Mutating a nanobody against an Anabaena PilT domain protein

The target, a PilT domain protein from Anabaena: MKYLLDTCVISEYVKKQPNQQVINWIDEQKESSLFISIITIAEIKKGIVKIEKSQPSRYQKLEQWLQKLAQRFKNRTLPLNENILDTWAKICGQSEAQGKKLPIMDSLIAATASAPPKNRKAKLRGG

The starting nanobody: QVQLVESGGGLVQAGGSLRLSCAASGSISSISSRGWYRQAPGKERELVAAIYDDGSIDYADSVKGRFTISRDNAKNTVYLQMNSLKPEDTAVYYCNFIRESQLSLEPYYKDYWGKGTPVTVSS

The site was mostly helical. It included a hydrophobic patch around the target's Tyr13, Trp65, Leu69 and Phe73, and an acidic stretch formed by Asp27, Glu28 and Glu31. The nanobody reached it mainly through CDR3, with help from CDR1. Numbering is sequential along each chain, with no antibody scheme applied.

Every structure and outcome here was computed, with nothing measured in the lab. Each step mutated the best design so far and was compared with it.

The first step put glycine in place of Ser101, isoleucine in place of Leu103, threonine in place of Ser104 and lysine in place of Tyr108, all in CDR3. Predicted affinity decreased sharply, and no reliable complex emerged. Ser101 had hydrogen-bonded to the target's Asp27, Leu103 had rested on its hydrophobic patch, and Tyr108 had lain against its Gln20, Ile23 and Asn24. Several anchors were probably disturbed at once.

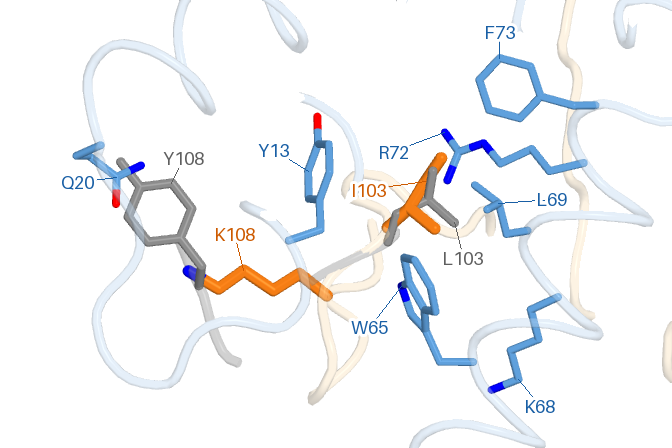
Isoleucine at 103 and lysine at 108 near target Tyr13, Gln20 and Leu69, with old side chains gray, new ones orange and target residues blue. Throughout, dashed lines are the polar contacts of just the one model drawn; the discussion ignores those that don't recur across predictions.

Step two tried tyrosine in place of Ser29 in CDR1 and phenylalanine in place of Leu103. The pair was predicted to diminish binding. Phenylalanine reached further, to the target's Ile10, Ile26, Leu34 and Phe73. However, position 29 gave up its hydrogen bonds to the target's Asp27, and Leu105 lost its backbone bond to the target's Tyr13, which may have outweighed the extra packing.

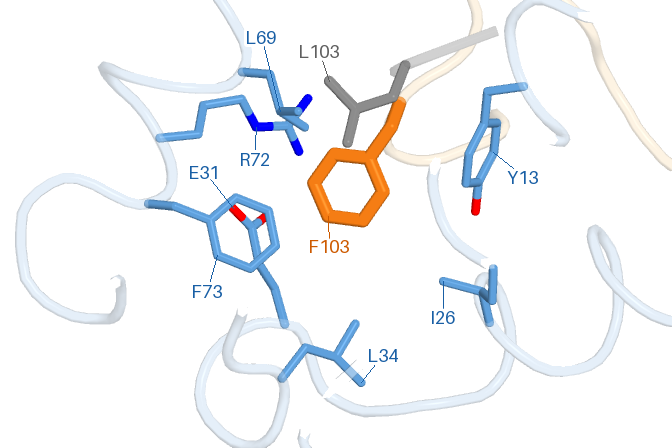
Phenylalanine at 103 among target Tyr13, Ile26, Leu34 and Phe73.

Next came alanine in place of Ser101, leucine in place of Gln102, phenylalanine in place of Leu103 and lysine in place of Tyr108. This was a much poorer predicted binder, with an uncertain placement. As in step one, the serine hydroxyl and the tyrosine ring were both gone, a plausible shared cause.

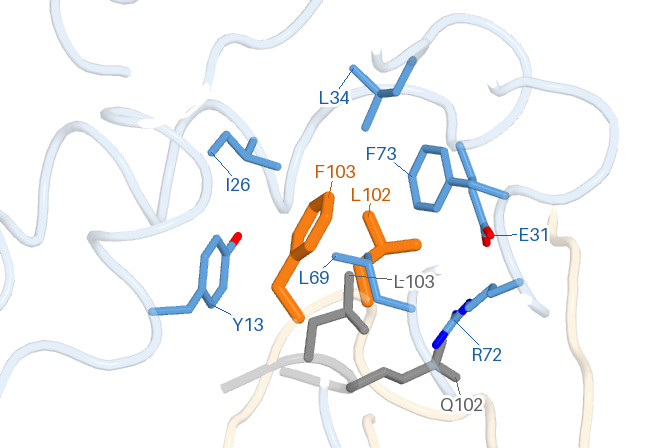
Leucine at 102 and phenylalanine at 103 near target Ile26, Glu31 and Arg72.

Step four used asparagine in place of Ser27, arginine in place of Ser29, glutamate in place of Leu103 and asparagine in place of Ser104. These were expected to reduce affinity greatly, and the model could not place the nanobody reliably. Burying a carboxylate in the target's hydrophobic patch would be costly, though the other mutations may have contributed.

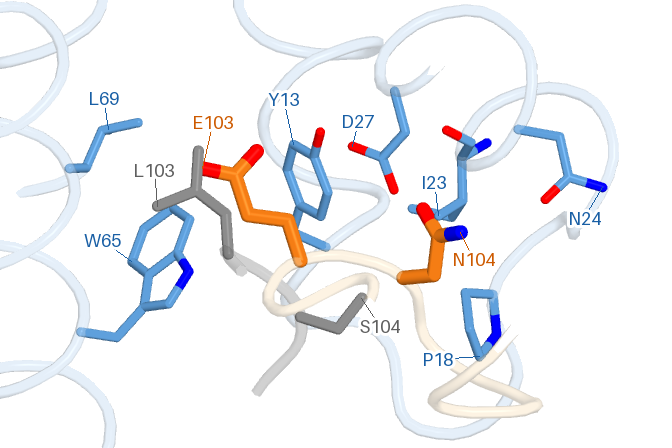
Glutamate at 103 and asparagine at 104, overlaid on the earlier pose near target Tyr13, Trp65 and Leu69.

With just leucine in place of Gln102 and phenylalanine in place of Leu103, predicted affinity decreased. Glutamine had only grazed the target's Arg72, whereas leucine lay against its Ile26, Asp27 and Glu31, and phenylalanine again reached deeper. Meanwhile, Leu105 lost its backbone bond, and Tyr108 and Tyr112 lost some packing. The contacts alone did not explain the net loss.

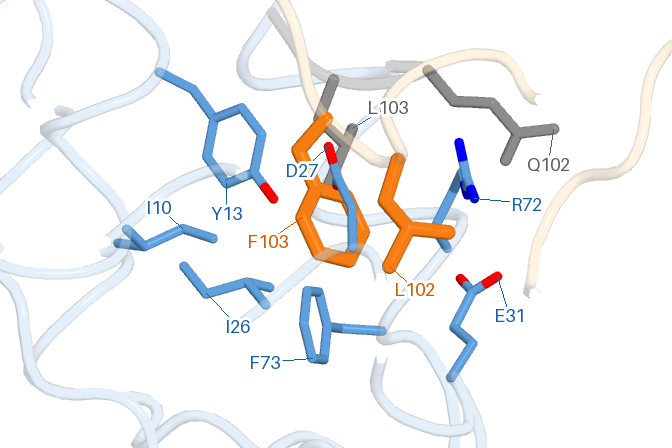
Leucine at 102 and phenylalanine at 103 beside target Ile10, Ile26, Asp27 and Phe73.

Step six, proline in place of Leu103 and asparagine in place of Ser104, was predicted to diminish binding severely and gave no dependable structure. Leu103 had made a backbone hydrogen bond to the target's Trp65. Proline restricts the backbone and has less reach, so it may have spoiled both that bond and the packing.

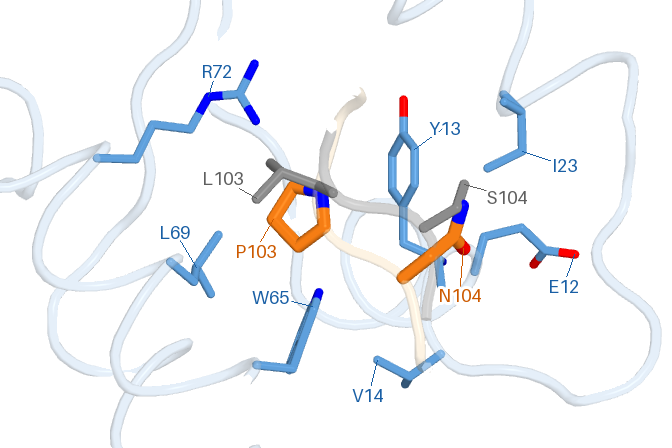
Proline at 103 and asparagine at 104 near target Tyr13, Trp65 and Leu69.

Serine in place of Arg99 and tyrosine in place of Ser101 made a far poorer predicted binder, again without a settled pose. Both original residues had held the target's Asp27, through a salt bridge and a hydrogen bond respectively. Losing the charge and crowding the serine's spot probably left that aspartate poorly matched.

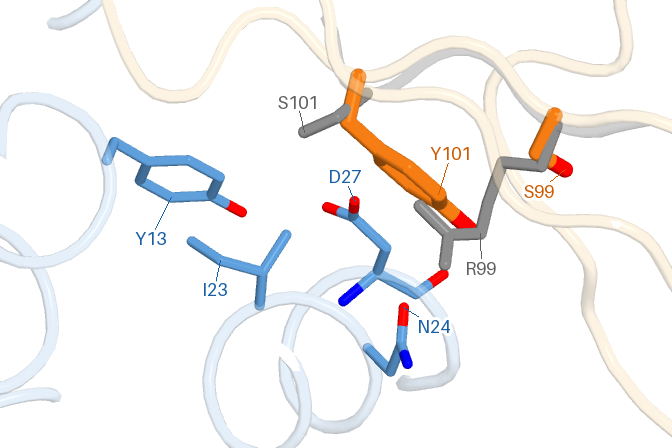
Serine at 99 and tyrosine at 101, overlaid on the earlier pose near target Asn24 and Asp27.

Step eight put arginine in place of Gln102 and valine in place of Leu105. Predicted affinity decreased, and the placement was unreliable. The shorter valine may have missed the target's Val14 and Lys61, which leucine had touched, while arginine could have been repelled by the target's Arg72. None of the mutations to this point was kept.

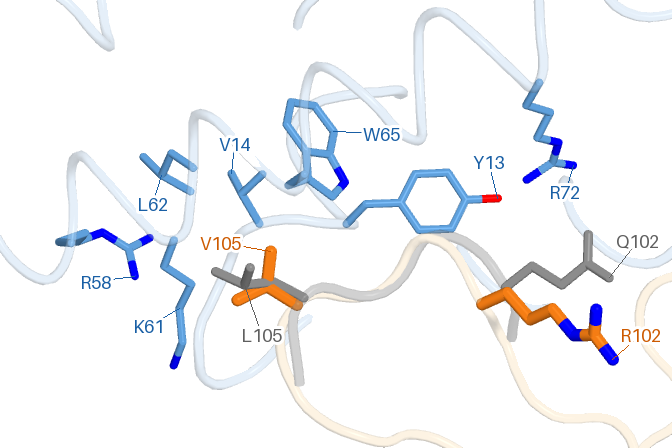
Arginine at 102 and valine at 105 near target Val14, Lys61 and Arg72.

Step nine put tyrosine in place of Ser29 and asparagine in place of Ser30. It was predicted to boost binding strongly and became the best design so far. Tyrosine traded the serine's hydrogen bonds for packing against the target's Gln29 and Lys30, while asparagine brushed its Asp27. In CDR3, Leu105 gained contact with the target's Leu62 and Trp65. The same tyrosine had been in the unsuccessful step two, so its value seemed to depend on the accompanying residues.

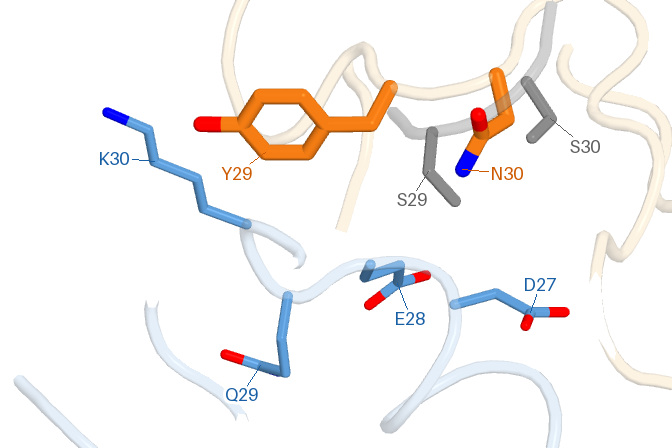
Tyrosine at 29 and asparagine at 30 beside target Asp27, Glu28, Gln29 and Lys30.

On this new background, phenylalanine in place of Leu103 and alanine in place of Ser104 were expected to reduce affinity, and were dropped. The ring covered more of the hydrophobic patch, but Leu105 again lost its backbone bond to the target's Tyr13, and Gln102 slipped off its Arg72. Fitting the ring apparently came at a cost to its neighbours.

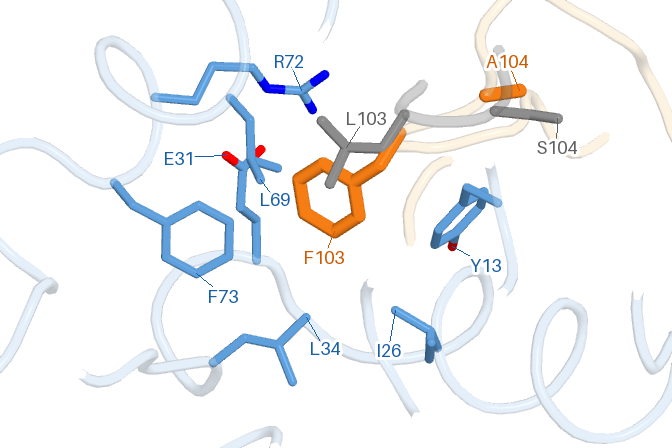
Phenylalanine at 103 among target Tyr13, Leu34, Leu69 and Phe73.

Step eleven combined glycine in place of Ser56 in CDR2, arginine in place of Glu100, leucine in place of Gln102 and phenylalanine in place of Leu103. Predicted affinity increased, and all four were carried forward in the new best design so far. Leu102 and Phe103 packed as in step five, with Leu102 making backbone hydrogen bonds to the target's Asp27 and Arg72. Asn30 now bonded to the target's backbone at Asp27 and Gln29. Gly56 and Arg100 made no lasting contact, although reversing the charge at 100 may have suited the acidic stretch from a distance. No single mutation could be credited.

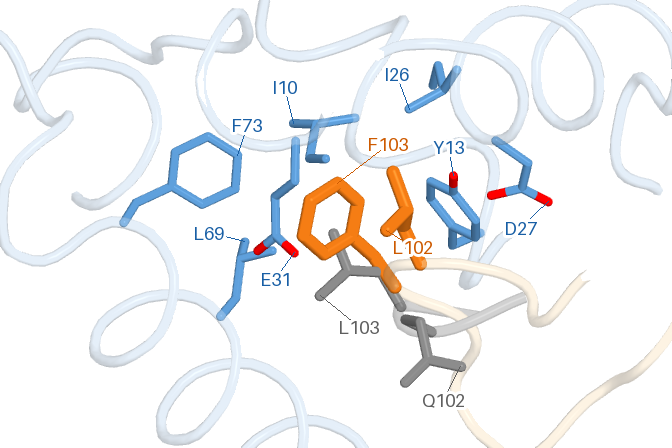
Leucine at 102 and phenylalanine at 103 against target Ile26, Asp27, Leu69 and Phe73.

Alanine in place of Ser33, glutamate in place of Arg100, alanine in place of Ser104 and methionine in place of Leu105 gave a much poorer predicted binder. Methionine kept leucine's contacts and added the target's Leu62, but the nanobody's Gln1 and Ser27 let go of the target's Glu28. The mutated residues' own contacts offered little explanation, though the restored negative charge was a possible cause.

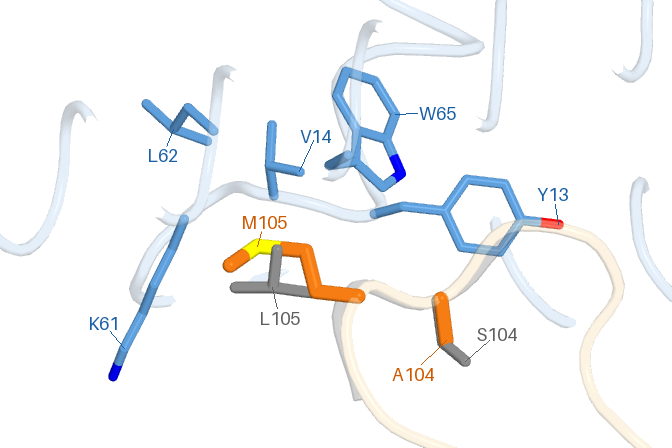
Alanine at 104 and methionine at 105 near target Tyr13, Val14, Leu62 and Trp65.

Step thirteen introduced leucine in place of Tyr29, lysine in place of Arg99, threonine in place of Ser101 and arginine in place of Ser104. Predicted affinity decreased steeply, leaving no trustworthy complex. Tyr29, Arg99 and Ser101 had together covered the target from Asp27 to Lys30. Keeping the charge at 99 and the hydroxyl at 101 was not enough in this combination, and the bulky arginine at 104 may have interfered too.

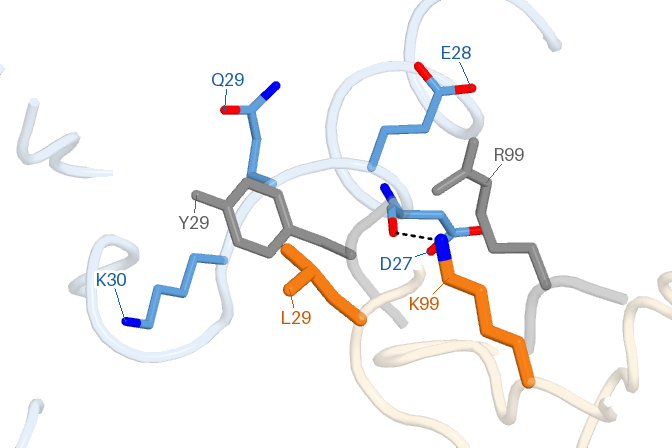
Leucine at 29 and lysine at 99 beside target Asp27, Glu28, Gln29 and Lys30.

Tyrosine in place of Asn30 with leucine in place of Phe103 was expected to reduce affinity greatly. The nanobody shifted, position 30 lost its bonds to the target's backbone, and leucine fell short of the target's Ile10, Ile26, Leu34 and Phe73. At least one of the replaced residues evidently mattered in this background.

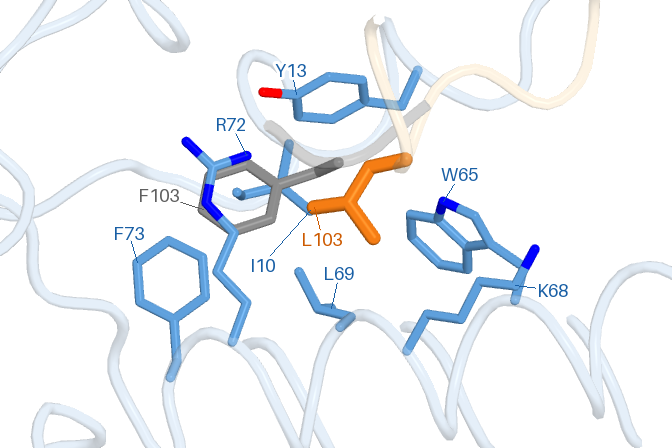
Leucine replacing phenylalanine at 103 near target Ile10, Tyr13, Leu69 and Phe73.

Step fifteen, histidine in place of Leu102 and tyrosine in place of Ser104, was predicted to diminish binding heavily, with no convincing pose. Histidine was a more polar partner for the target's Ile26. Ser104 had only skimmed the target's Tyr13 and Trp65, but there may have been no room for a ring there.

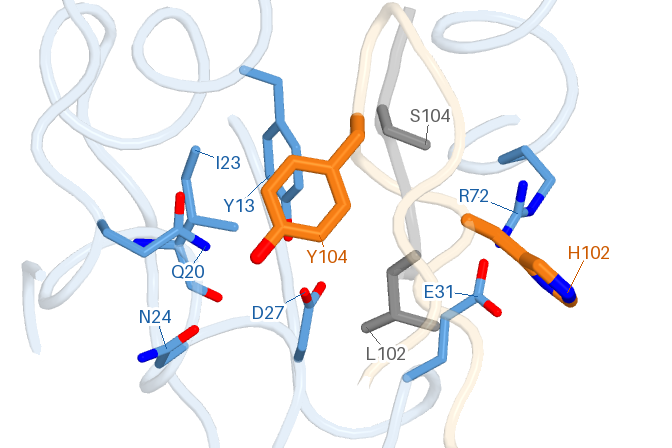
Histidine at 102 and tyrosine at 104, overlaid on the earlier pose near target Tyr13, Asp27 and Arg72.

Serine in place of Gly56, glutamate in place of Arg100, arginine in place of Leu102 and alanine in place of Ser104 made a far poorer predicted binder. Arg102 added hydrogen bonds to the target's backbone, but lost leucine's contact with Ile26 and brought a positive charge close to the target's Arg72. That repulsion, or the glutamate at 100, may have outweighed the new bonds.

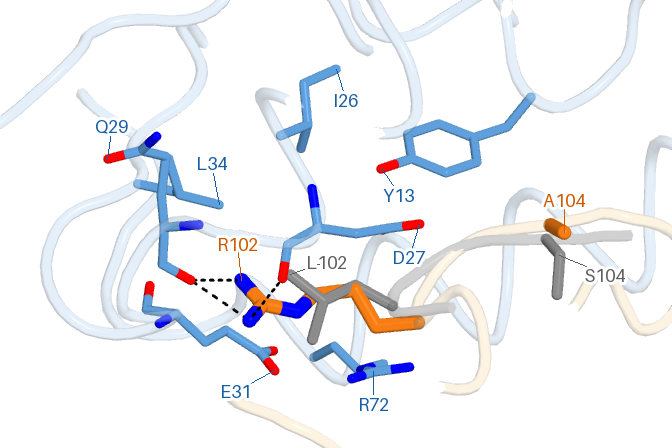
Arginine at 102 and alanine at 104 near target Ile26, Asp27, Gln29 and Arg72.

Step seventeen used arginine in place of Leu102, alanine in place of Ser104, arginine in place of Tyr108 and threonine in place of Lys110. Predicted affinity decreased by a wide margin. Arg108 touched the target's Pro18 and Thr110 bonded to its Gln20, but Arg102 again sat near its Arg72, and CDR1's Ser27 lost hold of the target's Glu28. Arg100 was retained this time, which cast more suspicion on the mutations at 102 and 104.

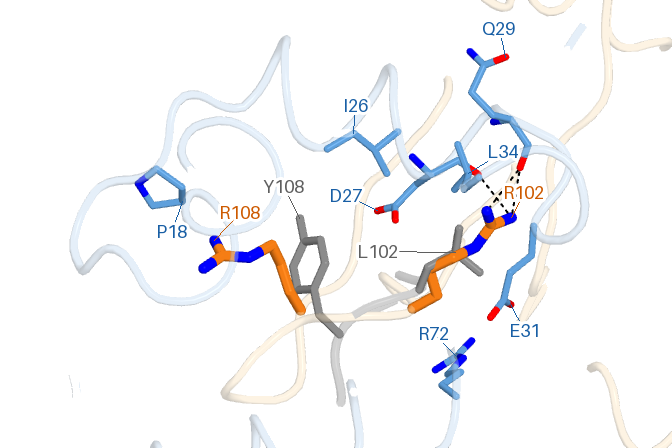
Arginines at 102 and 108 near target Pro18, Ile26, Glu31 and Arg72.

The overall best design came from step eleven and carried Tyr29, Asn30, Gly56, Arg100, Leu102 and Phe103. It was a far better predicted binder than the start, with a confidently modelled interface.

Its sequence: QVQLVESGGGLVQAGGSLRLSCAASGSIYNISSRGWYRQAPGKERELVAAIYDDGGIDYADSVKGRFTISRDNAKNTVYLQMNSLKPEDTAVYYCNFIRRSLFSLEPYYKDYWGKGTPVTVSS

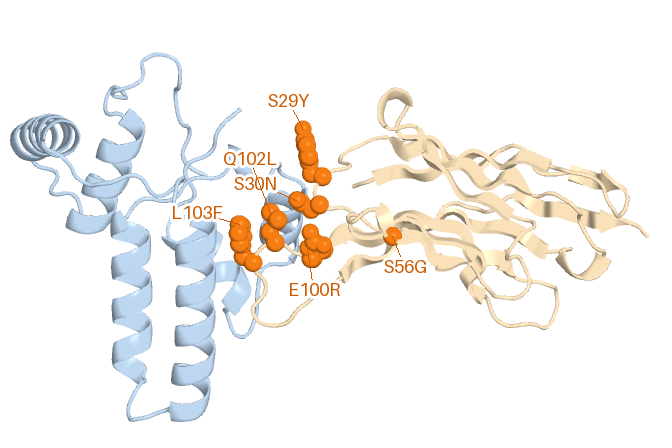
The whole final complex, with the target pale blue, the nanobody pale orange and the side chains that differ from the start as orange spheres.

For this target, the predictions favored a CDR3 with hydrophobic side chains at 102, 103 and 105: leucine against the target's Ile26, phenylalanine in the patch around Tyr13, Leu69 and Phe73, and leucine against Val14 and Trp65. Phenylalanine at 103 was part of a gain only alongside Tyr29, Asn30, Gly56, Arg100 and Leu102, so these are best treated as a set. Along the target's Asp27 to Lys30, the predictions favored Arg99, the small hydroxyl of Ser101, an aromatic ring at 29 and a hydrogen-bonding asparagine at 30.

They disfavored glutamate or proline at 103, arginine at 102 beside the target's Arg72, and a return to glutamate at 100. Every variant that replaced Ser101, Ser104 or Tyr108 also fared worse. Since mutations always came in groups, each of these preferences remains an inference.